Nanobody design against bacterial shikimate kinase

Target, bacterial shikimate kinase: MKSIFLIGFMGAGKTTVGKFLAEKLRFKLIDTDSSIEIEQGKAITEIFKVDGELAFRDLEVQQLEKLKNSENSVVSTGGGIILRSENCKILKETFSVYLKADFKNIFKRIEEDKTRPLLLTDDPYNTAKDLFESRQDIYESFKYHISTDFKNPSEISDEIISLYKIHVQK

Starting nanobody, numbered sequentially along its chain: QLQLVESGGGLVQAGGSMRLSCAASGSILDYLMGWHRQAPGKQRELVAAILFERTNYDDSVKGRFTISRDNTKNTVYLQMNSLKVEDTAVYYCARVNLDYGGYIYWGQGTQVTVSS

Co-folded model of the target and the binder:
Amino acid sequence: MKSIFLIGFMGAGKTTVGKFLAEKLRFKLIDTDSSIEIEQGKAITEIFKVDGELAFRDLEVQQLEKLKNSENSVVSTGGGIILRSENCKILKETFSVYLKADFKNIFKRIEEDKTRPLLLTDDPYNTAKDLFESRQDIYESFKYHISTDFKNPSEISDEIISLYKIHVQK
Amino acid sequence: QLQLVESGGGLVQAGGSMRLSCAASGSILDYLMGWHRQAPGKQRELVAAILFERTNYDDSVKGRFTISRDNTKNTVYLQMNSLKVEDTAVYYCARVNLDYGGYIYWGQGTQVTVSS
Repeated sequence: MKSIFLIGFMGAGKTTVGKFLAEKLRFKLIDTDSSIEIEQGKAITEIFKVDGELAFRDLEVQQLEKLKNSENSVVSTGGGIILRSENCKILKETFSVYLKADFKNIFKRIEEDKTRPLLLTDDPYNTAKDLFESRQDIYESFKYHISTDFKNPSEISDEIISLYKIHVQK
Repeated sequence: QLQLVESGGGLVQAGGSMRLSCAASGSILDYLMGWHRQAPGKQRELVAAILFERTNYDDSVKGRFTISRDNTKNTVYLQMNSLKVEDTAVYYCARVNLDYGGYIYWGQGTQVTVSS
């Protein structure tokens, strides 16, 4: 069965929804960032330090190239994966679902991680909002959107499965 | 590799002005850009930051320093006015990746010395 790709801004709930979705479909869960770390034998922060950010972005493209024709998997993507047009092109050839939410709900999840540099600015909410809005045109260009607002992960997963069944019957 | 190259430092009299530049070898558009400084024997501290059009300043420099950027040149500036001896430090440019735990690329630094 064709793999399902989850995209969205930081704090969108990709990992939590991905776990429920993979369990319901009996698919494996793949995290693109974790896969890169395993293959490289080092954390992403070490990749940035030793090899550079461009090297990491190339590894992201290579991961998506390997996964685009994969089967029986839910792929949780990194928050920055849509920033390179090559990745967007690959993802648009897959069954990709944008997990969208009202920014207030996203920010509540962001501020739970006290280590984020956004929280060190004098206006963290509007700083994060500006970043979020700068990416909206890219996210909105994807075919499938599921709102996560006021839904539990099981309900969100059921909506994704419904879209998926229609998509694969074509 | 991303490179950040600072320039514009040097010796200046108290009350004077100086502009620092930081040229990036890649895009700065959706990154948190900043200036930090480190005085002898002290820890590096944030001076000013910019993301898009939003700025932030340490209280000790508010009203005296202005951070700005030129996206077509991938360059960030720090205009420093009414300089004080206490502003003497090595000034570092930083680019922060907000998606990956806040990894920071640092420049090599430029010395600013304010004489009385």

All structures and effects on binding were computed, and none was measured by experiment.

The first mutant changed binder leucine 51 to asparagine and arginine 54 to tyrosine in CDR2, and tyrosine 100 to glutamate in CDR3. The starting design had no reliable placement on the target, so the old residues' contacts were unknown. Here was the deal with this mutant: it was predicted to bind worse than the start. It could not be placed reliably either, leaving no contacts to explain the drop.

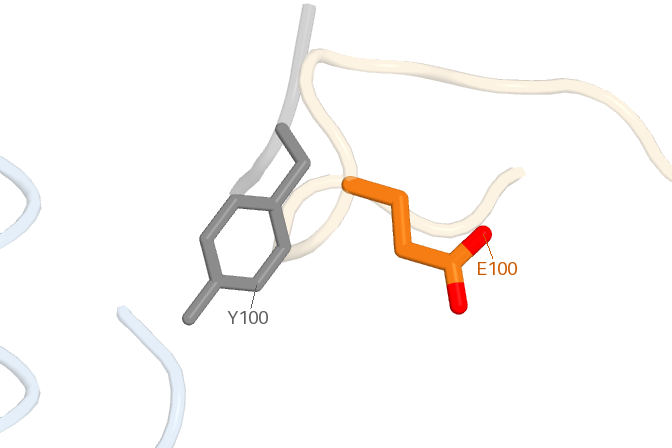
Binder tyrosine 100 to glutamate, with the old binder laid onto the new pose, the old side chain gray and the new one orange, and no target residue (otherwise blue) near enough to draw. Dashes in these pictures mark polar contacts in a single prediction; the description keeps to bonds found in a majority of the models.

The second mutant changed binder phenylalanine 52 to leucine in CDR2, and valine 96 to threonine and glycine 102 to asparagine in CDR3. Relative to the start, these mutations were predicted to be detrimental to binding. An aromatic ring was gone and CDR3 was more polar, but the docking remained too uncertain to suggest a cause.

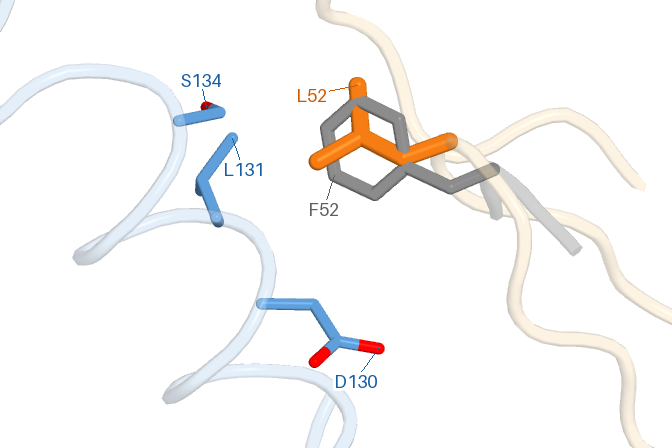
Binder phenylalanine 52 to leucine, with target Asp130, Leu131 and Ser134.

Binder arginine 54 to glutamate, asparagine 97 to isoleucine and tyrosine 103 to leucine were evaluated together against the start, and the computed call was unfavorable. Reversing a CDR2 charge while putting aliphatic side chains into CDR3 produced no dependable interface to interpret.

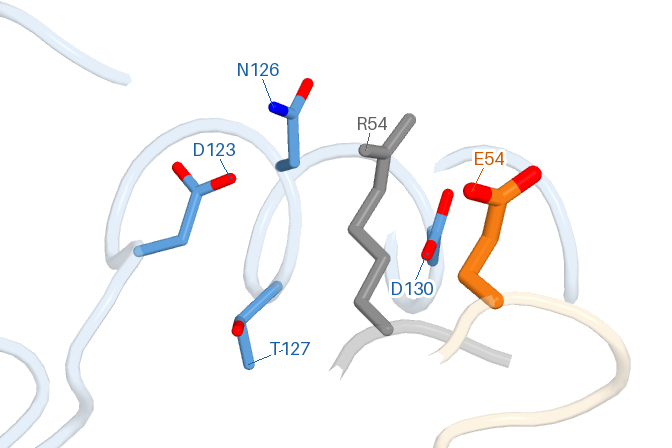
Binder arginine 54 to glutamate, with target Asp123, Asn126, Thr127 and Asp130.

The fourth mutant stayed within the binder's CDR3, changing arginine 95 to isoleucine, aspartate 99 to tyrosine and tyrosine 100 to isoleucine. It was predicted to bind worse than the start. The loop had lost charged groups and become more hydrophobic, but its position on the target was unresolved.

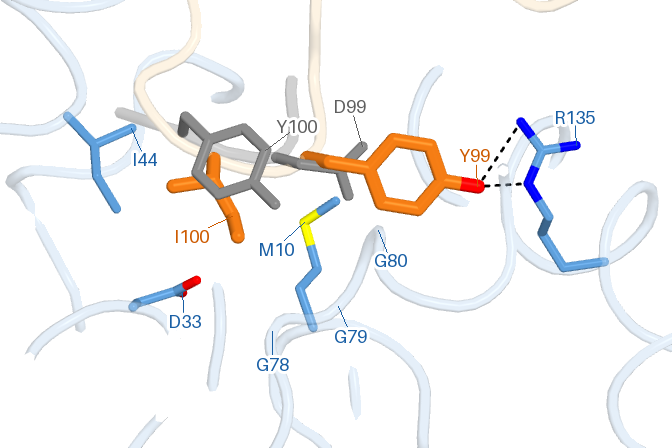
Binder tyrosine 100 to isoleucine and aspartate 99 to tyrosine, with target Asp33, Ile44, Gly79 and Arg135.

The fifth mutant changed binder tyrosine 31 to asparagine in CDR1, along with tyrosine 100 to glutamate and glycine 101 to methionine. The expected effect on binding was detrimental, again with no trustworthy structure to say why. The start remained the best design so far.

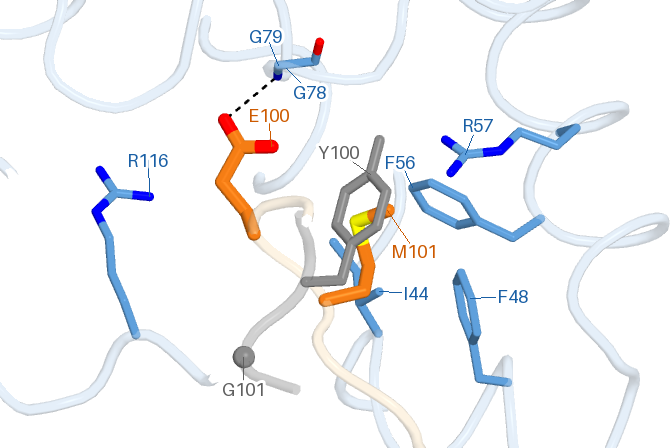
Binder tyrosine 100 to glutamate and glycine 101 to methionine, with target Ile44, Phe48, Arg57 and Arg116.

Binder threonine 55 to proline in CDR2, with glycine 102 to aspartate and tyrosine 103 to valine in CDR3, was evaluated next, and the computed call was strongly favorable. The nanobody now took up a well-defined position. Its Val103 rested against target Thr45 and Phe48, its Asp102 grazed target Thr45, and its Pro55 made no consistent contact. A compact hydrophobic side chain plausibly suited that patch, while adding proline and removing glycine may have stiffened the loops. No single mutation could be credited, and all three were carried forward.

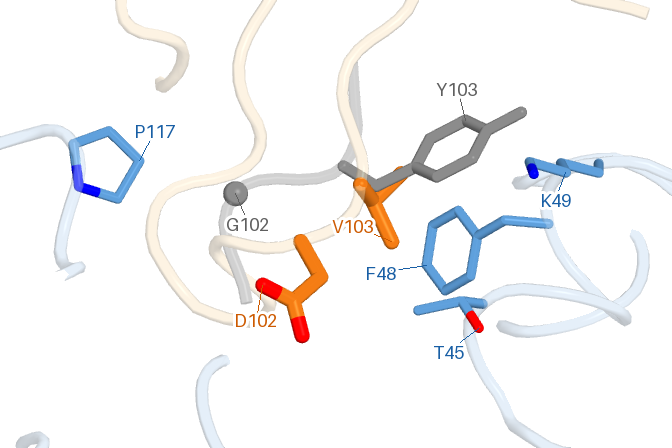
Binder tyrosine 103 to valine and glycine 102 to aspartate, with target Thr45, Phe48, Lys49 and Pro117.

On that background, the seventh mutant changed binder asparagine 97 to aspartate, glycine 101 to proline and isoleucine 104 to glutamine, all in CDR3. Binder Asn97 had brushed target Phe48, Glu53 and Arg57, binder Gly101 had just reached target Pro117, and binder Ile104 had no regular partner. This mutant was predicted to bind better than the best design so far.

Binder Asp97 formed a salt bridge with target Arg57, despite lying near the similarly charged target Glu53. Binder Pro101 settled against target Pro117, which binder Gln104 touched lightly. The new charge pair and ring contact probably outweighed what was lost, namely binder Tyr31's packing against target Glu53 and binder Tyr105's hydrogen bond to the backbone of target Phe48. All three mutations were kept.

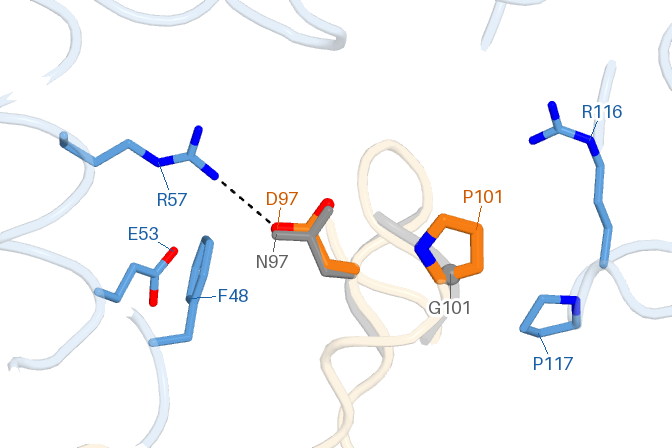
Binder asparagine 97 to aspartate and glycine 101 to proline, with target Glu53, Arg57 and Pro117.

The eighth mutant changed binder phenylalanine 52 to histidine, aspartate 102 to glutamate and tyrosine 105 to tryptophan. The phenylalanine had lain against target Asp130, Leu131 and Ser134, while the aspartate had skimmed target Thr45 and the tyrosine target Phe48 and Glu53. Relative to the best design so far, the set was predicted to be highly detrimental. Binder His52 retained only target Leu131, and the other two positions stayed peripheral. The smaller, more polar ring probably covered this target helix less well.

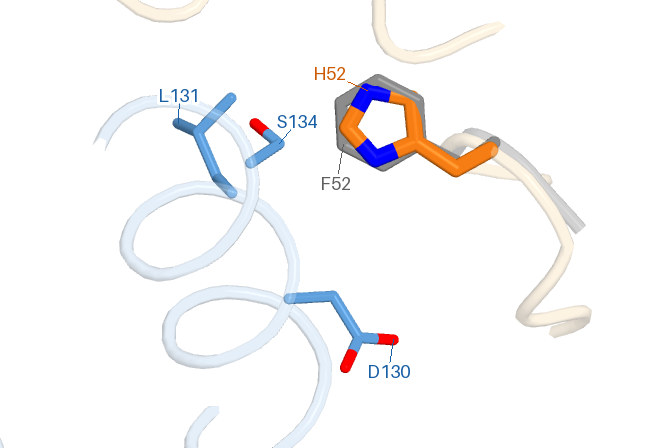
Binder phenylalanine 52 to histidine, with target Asp130, Leu131 and Ser134.

The ninth mutant changed binder asparagine 56 to arginine, aspartate 97 to threonine and tyrosine 100 to phenylalanine. The asparagine, in CDR2, had leaned on target Thr121 and Asp122 and hydrogen bonded to target Thr127 and the Asp123 backbone. The aspartate had paired with target Arg57. The tyrosine had nestled among target Asp33, Ile44, Phe48 and Phe56, hydrogen bonding to Asp33 and the Gly79 backbone. The computed call was strongly unfavorable, and no reliable docking remained. Losing the tyrosine hydroxyl, losing the salt bridge or crowding the target loop with arginine could each have contributed.

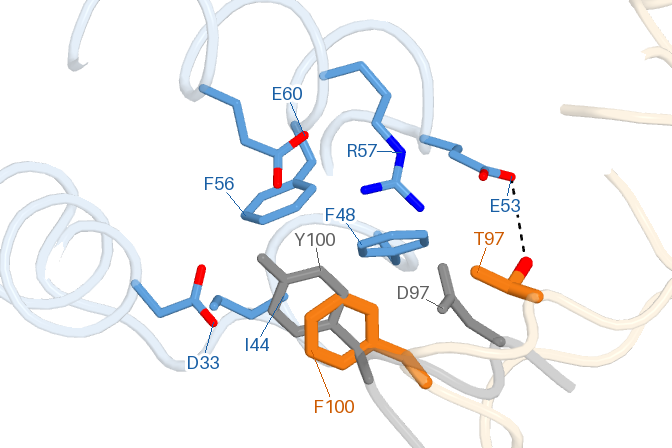
Binder tyrosine 100 to phenylalanine and aspartate 97 to threonine, with target Asp33, Phe48, Phe56 and Arg57.

The tenth mutant changed binder aspartate 97 to serine, proline 101 to alanine and aspartate 102 to asparagine. These residues had respectively paired with target Arg57, pressed against target Pro117 and grazed target Thr45. Here was the deal with this one: it was predicted to bind far worse than the best design so far. Its placement became uncertain, perhaps because serine could not replace the charge pair and alanine left CDR3 less constrained.

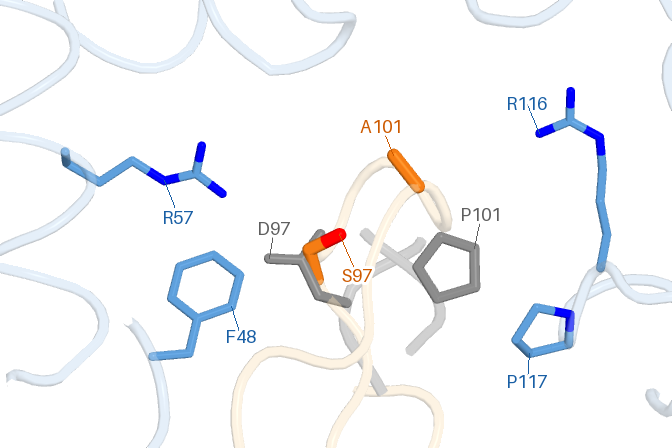
Binder aspartate 97 to serine and proline 101 to alanine, with target Phe48, Arg57, Arg116 and Pro117.

The eleventh mutant changed binder phenylalanine 52 to tyrosine, leucine 98 to valine and tyrosine 100 to glycine. The leucine had contacted target Leu118 and Leu131, the phenylalanine had also covered Leu131, and the tyrosine had filled the site beside target Asp33. The mutations were expected to be severely detrimental to binding. No clear interface survived to inspect, but shortening the leucine and deleting the ring at position 100 plausibly removed much of CDR3's hydrophobic contact.

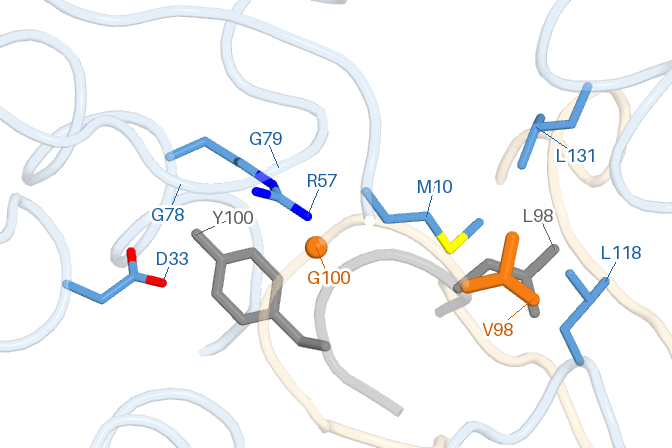
Binder tyrosine 100 to glycine and leucine 98 to valine, with target Asp33, Gly79, Leu118 and Leu131.

The twelfth mutant changed binder leucine 51 to alanine, phenylalanine 52 to asparagine and proline 101 to tryptophan. The old side chains had rested on target Thr127, the helix around target Leu131, and target Pro117, respectively. The computed call on binding was strongly unfavorable. The nanobody could no longer be placed with confidence. CDR2 had given up nonpolar surface, and tryptophan may have been too bulky for the proline's place.

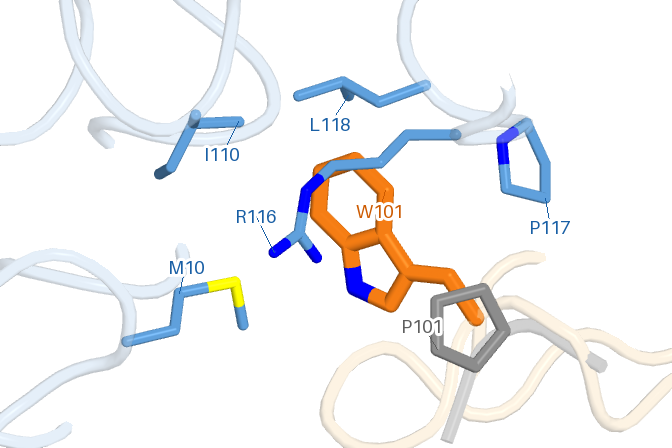
Binder proline 101 to tryptophan, with target Met10, Arg116, Pro117 and Leu118.

The thirteenth mutant changed binder aspartate 99 to asparagine, tyrosine 100 to leucine and proline 101 to leucine. The aspartate had sat against target Gly79 and Gly80, with a hydrogen bond to the Gly80 backbone and a salt bridge to target Arg135. Its neighbors had engaged the target's Asp33 site and Pro117. This mutant was predicted to bind far worse than the best design so far. It had no settled position, possibly because asparagine lacked the charge for the salt bridge and leucine could not supply tyrosine's polar tip.

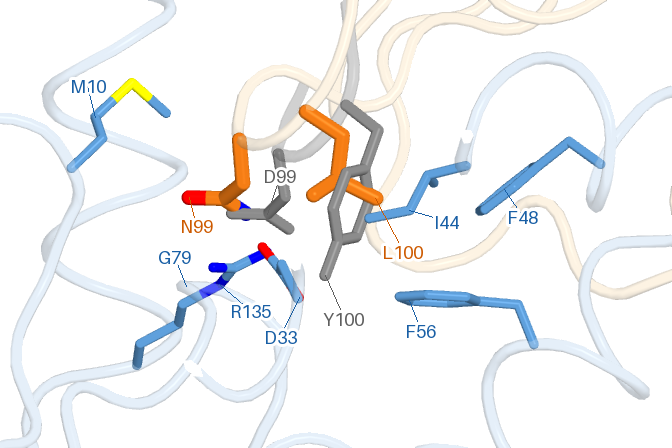
Binder tyrosine 100 to leucine and aspartate 99 to asparagine, with target Asp33, Phe48, Gly79 and Arg135.

The fourteenth mutant changed binder arginine 54 to glycine, aspartate 99 to glycine and tyrosine 105 to histidine. The arginine had formed salt bridges with target Asp123 and Asp130 while lying along target Asn126 and Thr127. The aspartate had paired with target Arg135, and the tyrosine had only brushed target Phe48 and Glu53. The predicted effect was highly detrimental. The docking became unreliable, which would fit the loss of complementary charges from CDR2 and CDR3 at once.

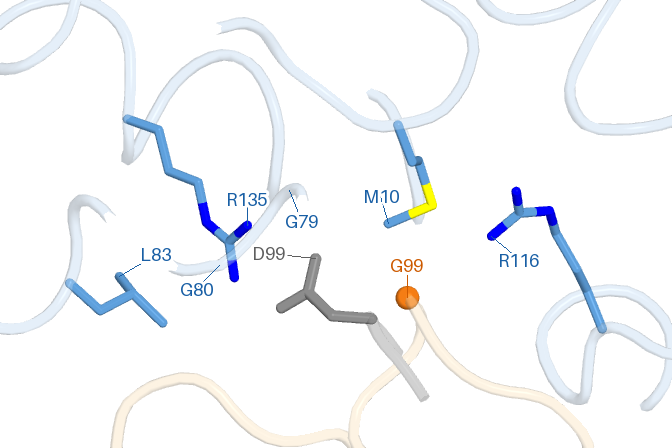
Binder aspartate 99 to glycine, with target Gly79, Gly80, Arg116 and Arg135.

The fifteenth mutant changed binder leucine 29 to isoleucine, aspartate 97 to asparagine and proline 101 to glycine. The leucine, in CDR1, had no lasting target contact, whereas the others had engaged target Arg57 and Pro117. Against the best design so far, the computed call was strongly unfavorable. Binder Asn97 hydrogen bonded to target Glu53 in place of the salt bridge, and binder Gly101 scarcely reached target Pro117. Binder Leu32 also lost its packing against that proline, and binder Asp99 its hydrogen bond to target Gly80. This suggested that binder Asp97 and Pro101, singly or together, supported neighboring contacts too.

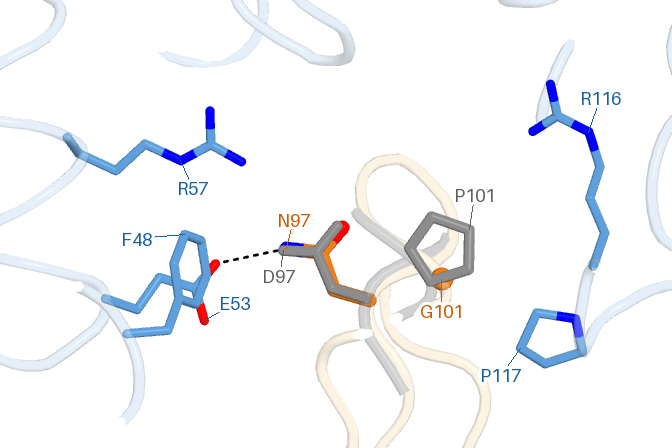
Binder aspartate 97 to asparagine and proline 101 to glycine, with target Glu53, Arg57 and Pro117.

The sixteenth mutant changed binder asparagine 56 to histidine, proline 101 to glycine and valine 103 to tyrosine. The asparagine had held the target's Thr121 to Asp123 loop and Thr127, the proline had met target Pro117, and the valine target Thr45 and Phe48. The mutant was predicted to bind far worse. Binder His56 redirected its hydrogen bonds to target Asp122, Gly101 made only glancing contact, and Tyr103 found no stable partner. Binder Tyr105 gained hydrogen bonds to the target backbone at Phe48 and Glu53, apparently without compensating. Binder Leu32 and Asp99 lost the same contacts as in the previous mutant, implicating the shared glycine.

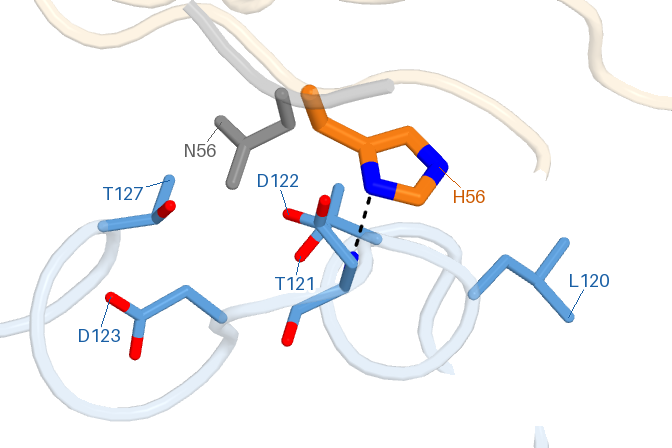
Binder asparagine 56 to histidine, with target Thr121, Asp122, Asp123 and Thr127.

The seventeenth mutant changed binder arginine 54 to asparagine, valine 96 to leucine and leucine 98 to tyrosine. The arginine had bridged target Asp123 and Asp130, the valine had met target Pro117, and the leucine target Leu118 and Leu131. Relative to the best design so far, the set was expected to be severely detrimental. Binder Asn54 made just a hydrogen bond to target Asp130, while both enlarged CDR3 residues kept their partners. The missing salt bridges and packing of the arginine were the likeliest cause, although crowding could not be excluded.

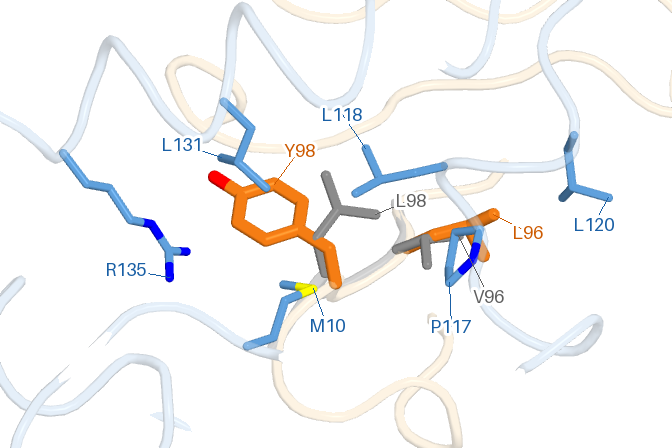
Binder leucine 98 to tyrosine and valine 96 to leucine, with target Pro117, Leu118 and Leu131.

The eighteenth mutant changed binder phenylalanine 52 to asparagine, proline 55 to threonine and aspartate 102 to asparagine. The phenylalanine had covered target Asp130, Leu131 and Ser134, while the proline had grazed target Asp122 and the aspartate target Thr45. The computed call was strongly unfavorable. Binder Asn52 lost hold of the helix, and binder Asn102 stayed marginal.

Nearby contacts shifted. Binder Thr55 made a backbone hydrogen bond with target Asp122, binder Leu32 and Asn56 reached target Leu120, and binder Arg54 reached target Thr121. However, binder Asn56 lost its packing against target Asp122 and its bond to the Asp123 backbone, and framework Lys62 lost its salt bridge with target Asp122. The gains apparently could not offset these losses and the missing ring.

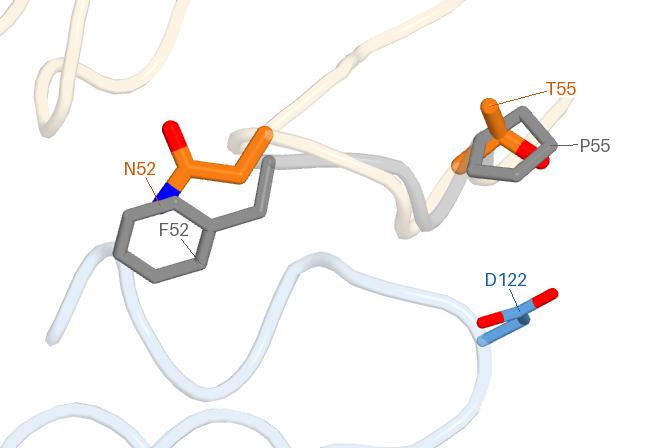
Binder phenylalanine 52 to asparagine and proline 55 to threonine, with target Asp122 and the old binder laid onto the new pose.

The best design overall was the seventh mutant, predicted to bind far better than the start. It carried threonine 55 to proline, asparagine 97 to aspartate, glycine 101 to proline, glycine 102 to aspartate, tyrosine 103 to valine and isoleucine 104 to glutamine.

Its sequence: QLQLVESGGGLVQAGGSMRLSCAASGSILDYLMGWHRQAPGKQRELVAAILFERPNYDDSVKGRFTISRDNTKNTVYLQMNSLKVEDTAVYYCARVDLDYPDVQYWGQGTQVTVSS

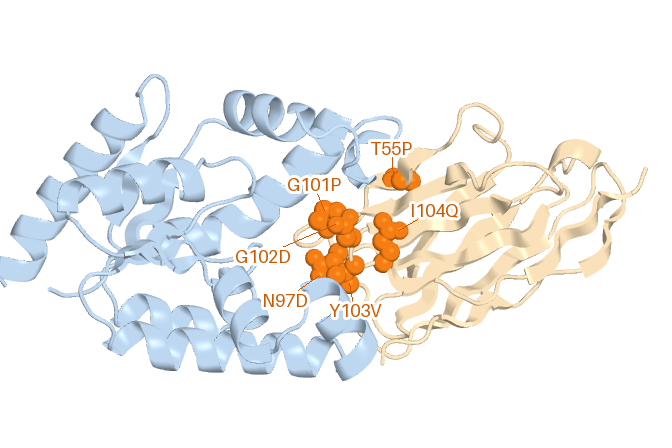
The whole final complex, with the target pale blue, the binder pale orange and the side chains that differ from the start as orange spheres.

Because mutations always came in groups, the preferences at individual positions remained inferences. In CDR3, the predictions favored acidic side chains at binder positions 97 and 99, facing target Arg57 and Arg135. They favored tyrosine at 100, offering a ring to target Ile44, Phe48 and Phe56 and a hydrogen bond to target Asp33. Compact nonpolar residues suited the surrounding surface, with binder Val96 and Pro101 on target Pro117, binder Leu98 on target Leu118 and Leu131, and binder Val103 on target Thr45 and Phe48.

In CDR2, the predictions favored a nonpolar aromatic ring at binder position 52 against the helix bearing target Leu131, arginine at 54 for target Asp123 and Asp130, and asparagine at 56 for the adjoining target loop. Binder Pro55, Asp102 and Gln104 made little contact, so any benefit from them was probably indirect. The predictions weighed against neutralizing the paired charges, making position 52 smaller or more polar, replacing binder Tyr100 or Pro101, and enlarging position 103, even when new hydrogen bonds appeared elsewhere.